Editing a nanobody against an EthD family reductase

The target is an EthD family reductase from an Alphaproteobacteria bacterium: MSKTLIMVMVEKPESVSDNEFNRLYSDDHIPALLGVPGVHGAKRYKLNKVDGDLDVPTYFALYEVDSAETRSSEAWQTAANSGEWADKVRPLITKRMAITLDPID

The starting binder is a 118-residue nanobody: QVQLVETGGGLVQAGGSLRLSCATSGFTLSLYDAGWYRQAPGKERELVASIAVDFETYYADSVKGRFTISRDNAKNTISLEMNSLKPDDTAVYYCNIRRNGYPGETNWGQGTQVTVSS

Structure prediction before any mutation:
């Protein structure tokens, strides 16, 4: 059964190294969000290329969730503001976007 | 013309609550990250809370659990609900916006005074 997807796109802050950014995202932030009720999976991707001229951020996180409201829930907001990611990386992000996708079938 | 007008400041007893509001005009709020900063006498301006274009929030450790930032893009409003206020929260509070992806495009309000008496 297809689930709602949330795609979060962020640009890595220049002041944070690639290794530190990816470590905190994968090892601190993603696990915290996987504990939120209604989150069933998460995968991270790095932009390879864009065919066209849309300006998109470099890093993508795709979450399989129960509904669009999962990301706006108190549990999600609490988890997203927890941990070393929230203290060290999140305040430095100046380019981000989130897209919610409902299944067609 | 870009305008940010803060309201809701004032004098309140410790333990009390206030709700700050920032009315925005002259731009499309949904394209901007928003925040509340504060500056106490003799201190540098500090970020209190922010809410991104995608509604992700950040709170300074000193206010977590007590303050809540929100935005209403349809009403061009950014709000800060402040509960369990302490004398250390006394400061001028400023509304700020910054264009997502264009950090040099930033604007500030004139500020509103919050005074918490012990």
């Amino acid at each position: 059964m297809s689930k709602t997807l949330i795609m979060v796109m962020v640009e890595k802050p220049e002041s944070v190294s690639d290794n530190e950014f990816n470590r905190l995202y994968s090892d601190d932030h993603i696990p915290a969000l996987l504990g939120v009720p209604g989150v069933h999976g998460a995968k991270r991707y790095k932009l390879n290329k864009v065919d066209g001229d849309l300006d998109v951020p470099t890093y993508f996180a795709l979450y399989e969730v129960d509904s669009a409201e999962t990301r706006s829930s108190e549990a999600w907001q609490t988890a997203a503001n927890s941990g070393e990611w929230a203290d060290k990386v999140r305040p430095l992000i100046t380019k981000r976007m989130a897209i919610t996708l409902d299944p067609i079938d | 013309q870009v305008q940010l007008v803060e309201t809701g400041g004032g004098l309140v007893q410790a333990g009390g609550s206030l709700r700050l509001s920032c009315a925005t005009s002259g731009f499309t709020l949904s394209l901007y990250d928003a925040g509340w900063y504060r500056q106490a006498p003799g201190k540098e301006r500090e970020l209190v809370a922010s809410i991104a274009v995608d509604f992700e929030t950040y709170y300074a450790d000193s206010v977590k659990g007590r303050f809540t930032i929100s935005r209403d893009n349809a009403k061009n409003t950014i709000s800060l609900e402040m509960n369990s206020l302490k004398p250390d929260d006394t400061a001028v509070y400023y509304c700020n916006i910054r264009r997502n992806g264009y950090p040099g495009e930033t604007n500030w309000g004139q500020g509103t005074q919050v005074t918490v008496s012990s």

The site spans target helices (Arg71, Gln77, Ala80, Asn81, Ala86, Asp87, Arg90, Pro91), strands (Val8, Lys95 to Ala98) and a loop (Ile93, Thr94). Numbering is sequential along each chain, not an antibody scheme. All structures and binding effects here are computed, not measured. A script chooses the edits, always in the binder, and each mutant is built on and compared with the best design so far, the parent.

1. Glu56, in the binder's CDR2 loop, forms salt bridges with target Arg71 and Arg90, hydrogen-bonds to Trp76 and rests against Arg96. Is a mutant with histidine in place of Glu56 predicted to bind more tightly than the parent? Prediction: no, binding is far weaker. No reliable pose emerges, probably because histidine offers these arginines no negative charge.

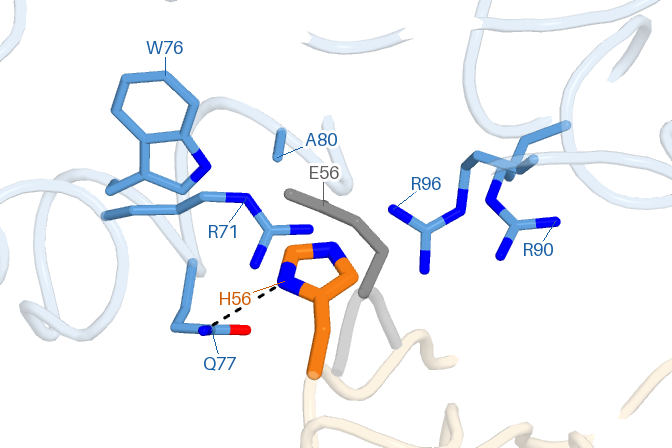
Histidine (orange) in place of Glu56 (gray), with target residues including Arg71, Arg90 and Arg96 (blue). In every panel, a dashed line is a polar contact in that particular model; the text counts only contacts that most of the models share.

2. Binder Tyr59 grazes target Asn81, while in CDR3, Gly101 makes a backbone hydrogen bond with target Thr94 and Pro103 leans on that threonine. Do arginine in place of Tyr59, tyrosine in place of Gly101 and phenylalanine in place of Pro103 improve predicted affinity? Prediction: no, much poorer affinity. The binder's placement becomes uncertain, and no single edit can be blamed.

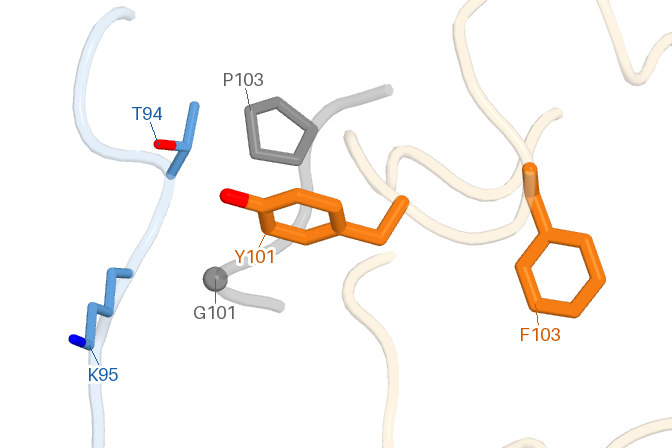
Tyrosine in place of Gly101 and phenylalanine in place of Pro103, overlaid on the parent's pose by target Thr94 and Lys95.

3. Does tyrosine in place of Glu56, the partner of target Arg71 and Arg90, bring stronger predicted binding? Prediction: no, binding weakens. The mutant has no dependable pose. An aromatic ring can stack against arginine, but that apparently cannot replace the salt bridges.

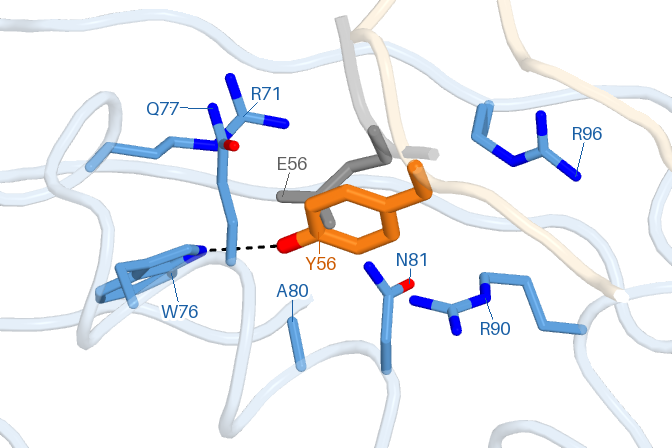
Tyrosine in place of Glu56, near target Arg71, Trp76, Arg90 and Arg96.

4. Binder Phe55, in CDR2, only brushes target Gln77. Is glutamine in place of Phe55 beneficial, detrimental or neutral? Prediction: detrimental. No clear pose is found, which the loss of so faint a contact does not explain.

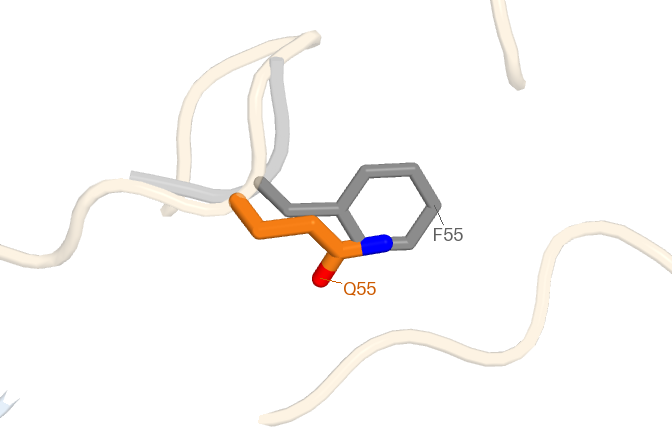
Glutamine in place of Phe55, with no target residue close enough to draw.

5. Binder Asn100, in CDR3, lies against target Lys95 and hydrogen-bonds to the Arg96 backbone. With tyrosine in place of Asn100, is the mutant expected to bind more tightly? Prediction: no, binding is far weaker. Its contacts cannot be assigned with confidence. The large ring probably cannot reproduce the short amide's bond to the strand.

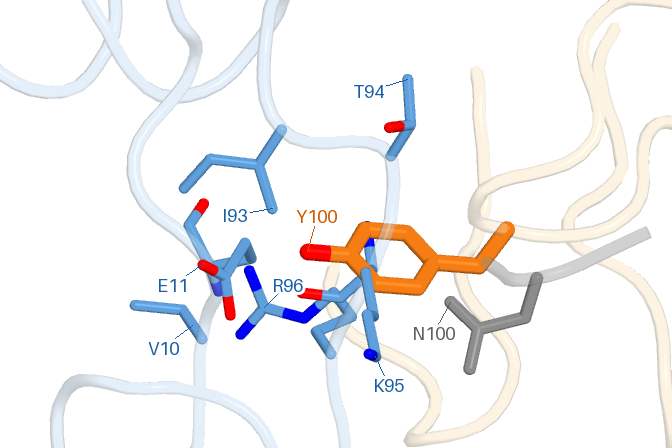
Tyrosine in place of Asn100, overlaid on the parent's pose near target Thr94, Lys95 and Arg96.

6. Does arginine in place of Phe55, which scarcely reaches target Gln77, give better predicted affinity? Prediction: no, poorer affinity. The pose is uncertain. Positive charge may be unwelcome at an arginine-rich site, but neutral glutamine also loses, so the hydrophobic side chain may matter to the loop itself.

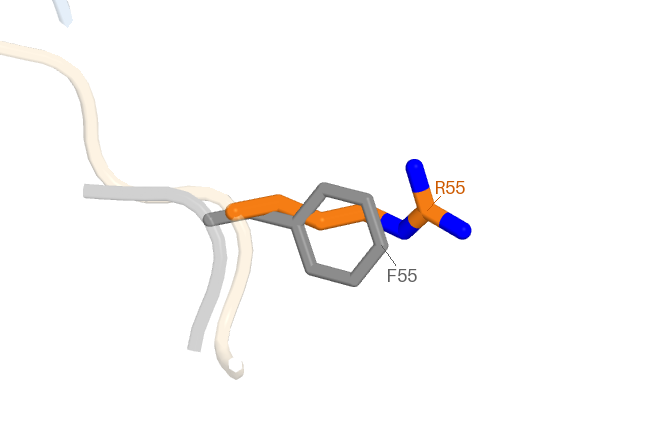
Arginine in place of Phe55, with no target residue within drawing range.

7. Binder Thr57, in CDR2, hydrogen-bonds to target Gln77 and Asn81, and through its backbone to Asn81 and Arg90. Does tyrosine in place of Thr57 strengthen predicted binding? Prediction: no, binding roughly matches the parent's, and threonine stays. Tyrosine keeps the backbone bond to Arg90 and lies against Gln77, so packing may offset the lost hydrogen bonds.

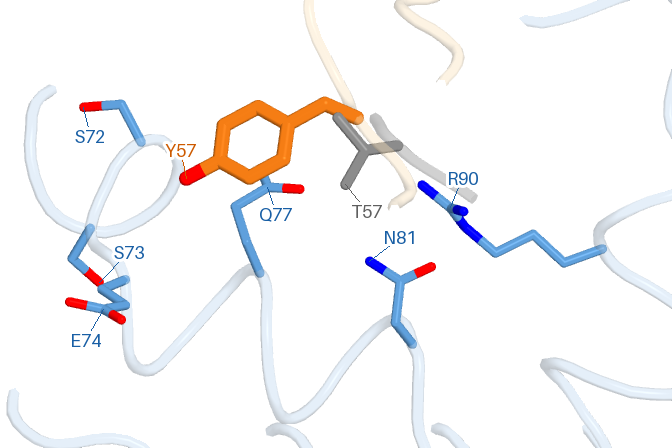
Tyrosine in place of Thr57, near target Gln77, Asn81 and Arg90.

8. In CDR2, Asp54 forms salt bridges with target Arg71 and Arg96, Phe55 grazes target Gln77, and Tyr58 rests on target Pro91. Together, are glutamate in place of Asp54, tyrosine in place of Phe55 and isoleucine in place of Tyr58 beneficial, detrimental or neutral? Prediction: strongly detrimental. No convincing pose remains. The longer acid or the missing ring at 58 could be responsible, but the effects cannot be separated.

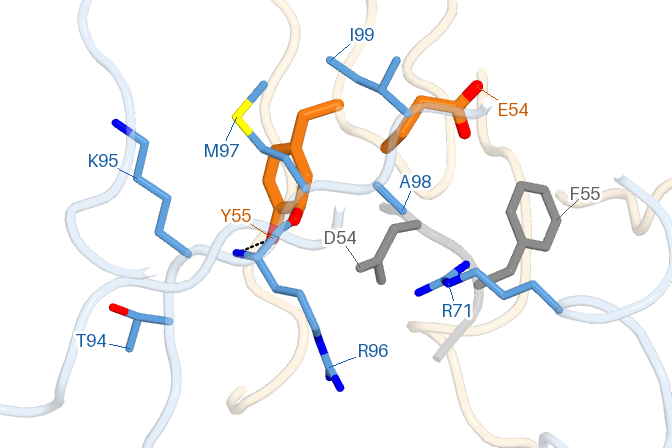
Glutamate in place of Asp54 and tyrosine in place of Phe55, near target Arg71, Arg96 and Ala98.

9. Binder Phe55 and Tyr58 meet target Gln77 and Pro91 as before, while Gly104 in CDR3 has no lasting contact. Do glycine in place of Phe55, phenylalanine in place of Tyr58 and aspartate in place of Gly104 tighten predicted binding? Prediction: no, binding is weaker. The pose is unresolved. Losing Phe55 may contribute, given the earlier single edits there.

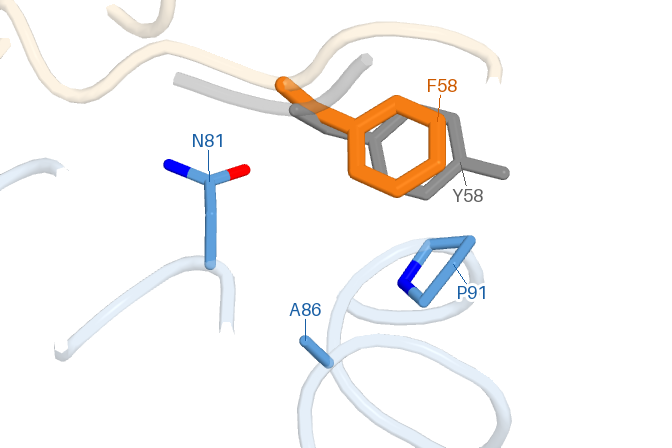
Phenylalanine in place of Tyr58, beside target Asn81, Ala86 and Pro91.

10. Does tryptophan in place of Tyr58, which sits against target Pro91, give better predicted affinity? Prediction: yes, better affinity, and this mutant becomes the parent. Trp58 keeps the Pro91 contact and adds a hydrogen bond to the target's Ala86 backbone. Indole likely suits this spot because it combines a broad face for proline with an NH for a backbone carbonyl.

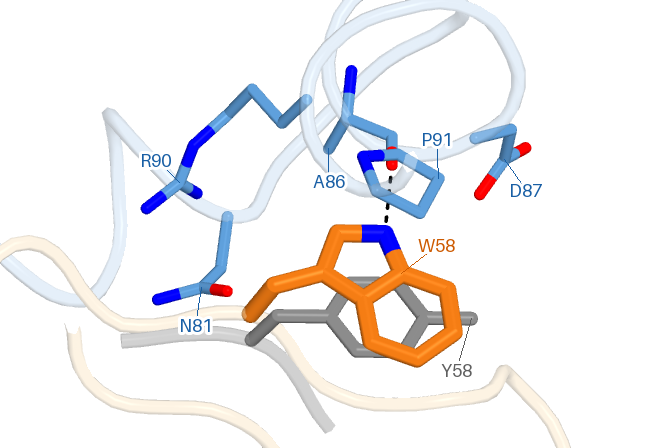
Tryptophan in place of Tyr58, beside target Ala86, Arg90 and Pro91.

11. Binder Asp54 pairs with target Arg71 and Arg96, touches Ala98 and bonds to Arg71 through its own backbone. Does leucine in place of Asp54 bring stronger predicted binding? Prediction: no, binding weakens sharply. The binder cannot be placed reliably. Leucine has a similar shape but no charge, which points to the lost salt bridges.

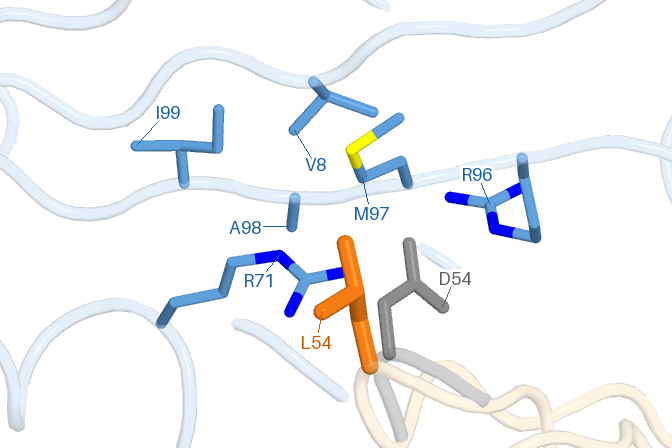
Leucine in place of Asp54, overlaid on the parent's pose near target Arg71, Arg96 and Ala98.

12. In this parent, Glu56 forms salt bridges with target Arg71, Arg90 and Arg96. Is phenylalanine in place of Glu56 beneficial, detrimental or neutral? Prediction: strongly detrimental. As with histidine and tyrosine, no trustworthy pose appears, suggesting that a ring is a poor substitute for an acid here.

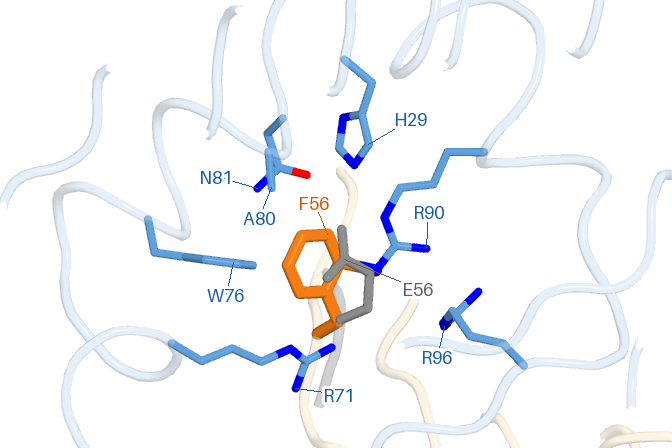
Phenylalanine in place of Glu56, among target Arg71, Trp76, Arg90 and Arg96.

13. Binder Gly101 and target Thr94 are hydrogen-bonded backbone to backbone. With leucine in place of Gly101, is the mutant expected to bind more tightly? Prediction: no, binding is far weaker. There is no clear pose. That close approach may need glycine's small size or its unusual backbone angles.

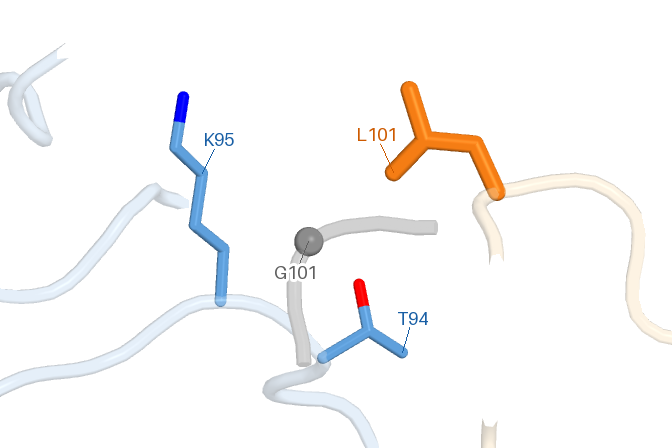
Leucine in place of Gly101, overlaid on the parent's pose by target Thr94 and Lys95.

14. Does aspartate in place of Glu56, which bridges target Arg71, Arg90 and Arg96, give better predicted affinity? Prediction: yes, better affinity, and Asp56 joins Trp58 in the parent. It keeps the salt bridges to Arg90 and Arg96 but gives up Arg71. The shorter acid may hold its charge in position with less flexibility to lose on binding.

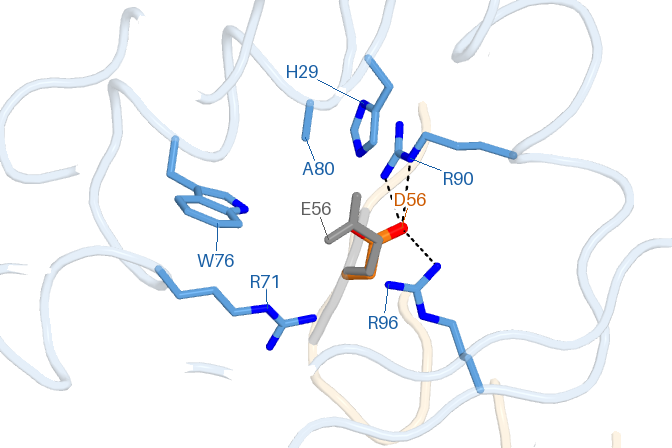
Aspartate in place of Glu56, among target Arg71, Arg90 and Arg96.

15. Binder Ser50, in CDR2, makes no consistent contact with the target. Does asparagine in place of Ser50 strengthen predicted binding? Prediction: no, binding weakens. Asparagine finds no lasting partner either, so the contacts do not explain the loss.

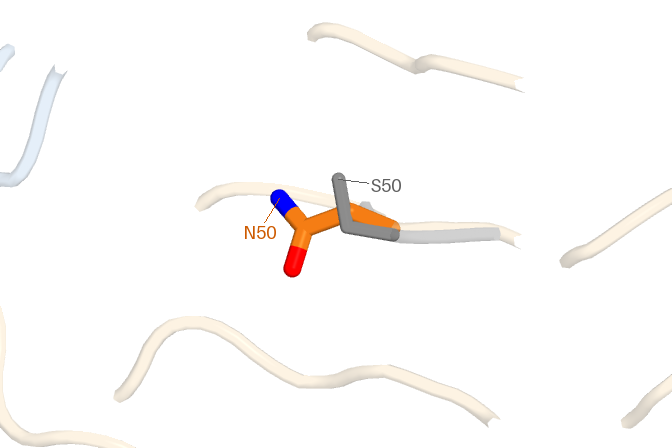
Asparagine in place of Ser50, with no target residue near enough to show.

16. Binder Pro103 leans on target Thr94. Is serine in place of Pro103 beneficial, detrimental or neutral? Prediction: strongly detrimental. Serine does not stay in touch with the target. Proline's ring probably provides both a packing surface and stiffness for CDR3.

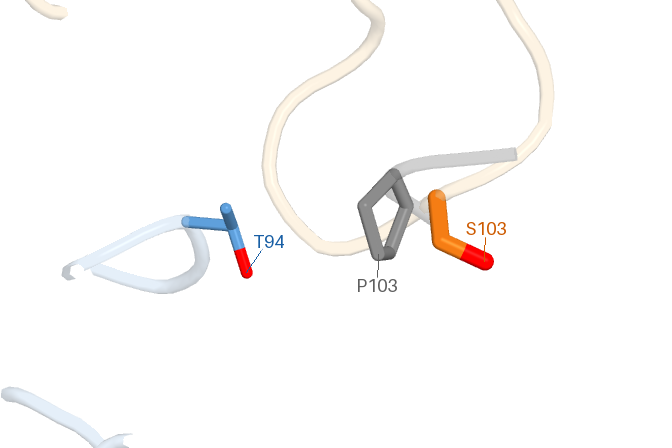
Serine in place of Pro103, beside target Thr94.

17. Binder Trp58 now lies against target Ala86, Arg90 and Pro91 and hydrogen-bonds to the Ala86 backbone. Does serine in place of Trp58 tighten predicted binding? Prediction: no, binding is far weaker. Serine only skims those residues and Asn81, and seems too small to cover the patch. Elsewhere, binder Asp54 loses contact with target Met97, and binder Tyr59 loses its backbone bond to Asn81.

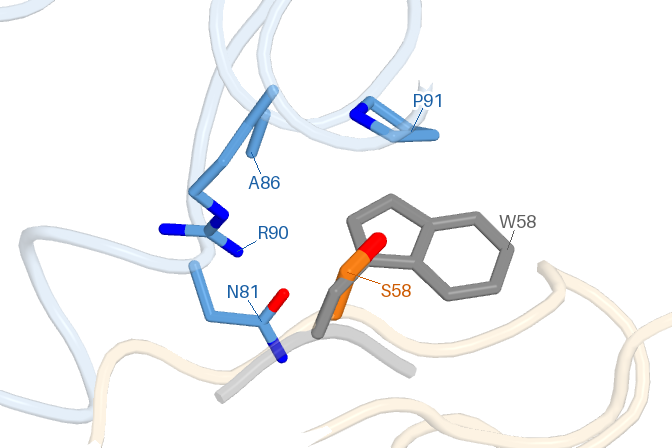
Serine in place of Trp58, near target Asn81, Ala86, Arg90 and Pro91.

18. In the parent, Phe55 has no regular contact, Asp56 pairs with target Arg90 and Arg96, and Thr57 hydrogen-bonds to target Gln77 and Asn81. Do isoleucine in place of Phe55, threonine in place of Asp56 and leucine in place of Thr57 improve predicted affinity? Prediction: no, much poorer affinity. Ile55 meets target Ser72, Thr56 hydrogen-bonds to target Arg71 and Arg96, and the Leu57 backbone bonds to target Gln77 and Arg90. Binder Arg98 reaches target Thr94, while binder Asp54 leaves target Met97. The lost salt bridges plausibly outweigh the new contacts, though no edit is isolated.

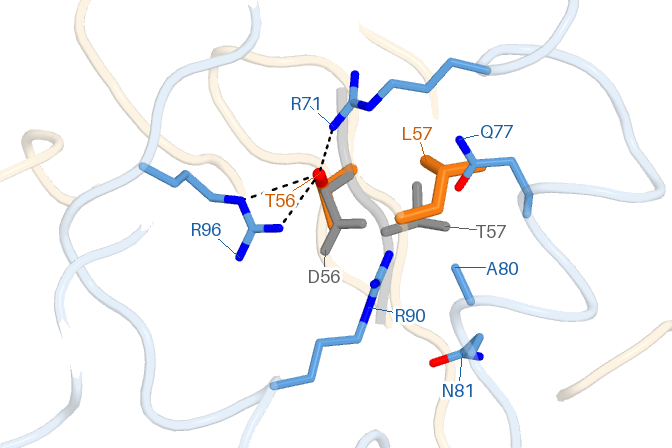
Threonine in place of Asp56 and leucine in place of Thr57, near target Arg71, Gln77, Arg90 and Arg96.

19. Binder Ser50 and Phe55 lack persistent target contacts, and the Tyr59 backbone bonds to target Asn81. Do asparagine in place of Ser50, leucine in place of Phe55 and leucine in place of Tyr59 bring stronger predicted binding? Prediction: yes, stronger binding results, and all three edits are kept. Asn50 hydrogen-bonds to target Arg90, Leu55 grazes target Gln77, and Leu59 retains the backbone bond. Binder Arg98 gains contact with target Thr94, while binder Thr57 loses its backbone bond to Asn81. Since Asn50 alone is detrimental, its new bond seems to depend on the accompanying edits, and the credit belongs to the combination.

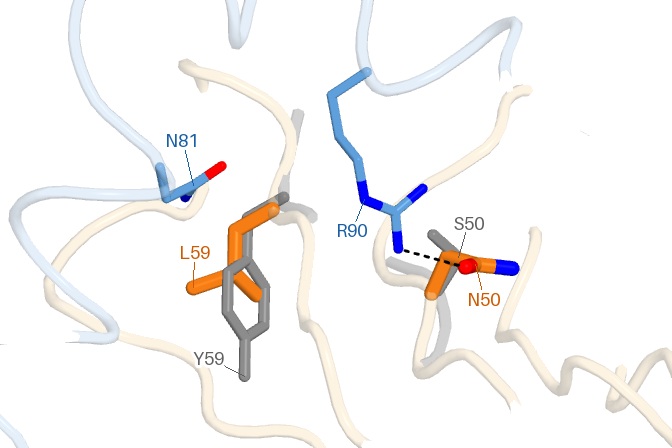
Leucine in place of Tyr59 and asparagine in place of Ser50, near target Asn81 and Arg90.

The best design overall carries Asn50, Leu55, Asp56, Trp58 and Leu59, has a confidently modelled interface, and is predicted to bind far better than the start: QVQLVETGGGLVQAGGSLRLSCATSGFTLSLYDAGWYRQAPGKERELVANIAVDLDTWLADSVKGRFTISRDNAKNTISLEMNSLKPDDTAVYYCNIRRNGYPGETNWGQGTQVTVSS

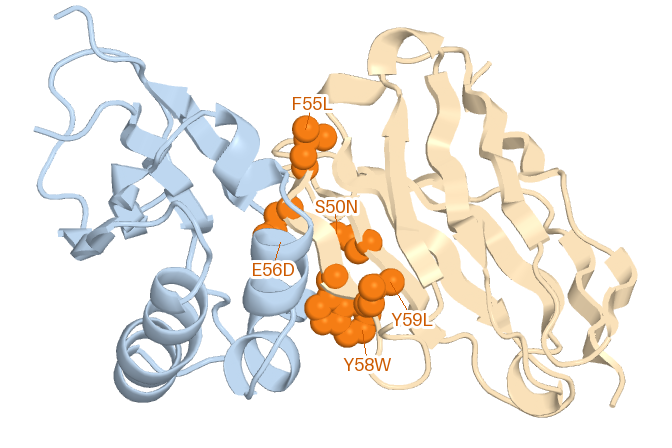
The final complex, with the target pale blue, the binder pale orange and side chains that differ from the start as orange spheres.

What does this target want from a binder? The predictions favor short acids at binder positions 54 and 56, facing the target's cluster of Arg71, Arg90 and Arg96. At 58 they favor tryptophan, which covers target Pro91 and bonds to the Ala86 backbone. In CDR3 they favor keeping Asn100 and Gly101, which bond to the target's backbone, and Pro103, which rests on target Thr94. Position 57 accepts threonine or tyrosine, while Asn50, Leu55 and Leu59 are supported only as a set.

The predictions argue against removing either acid, putting a ring at 56, shrinking 58 to serine, adding bulk at 100 or 101, or trading Pro103 for serine. They also disfavor glutamine or arginine at 55, even though that position hardly meets the target.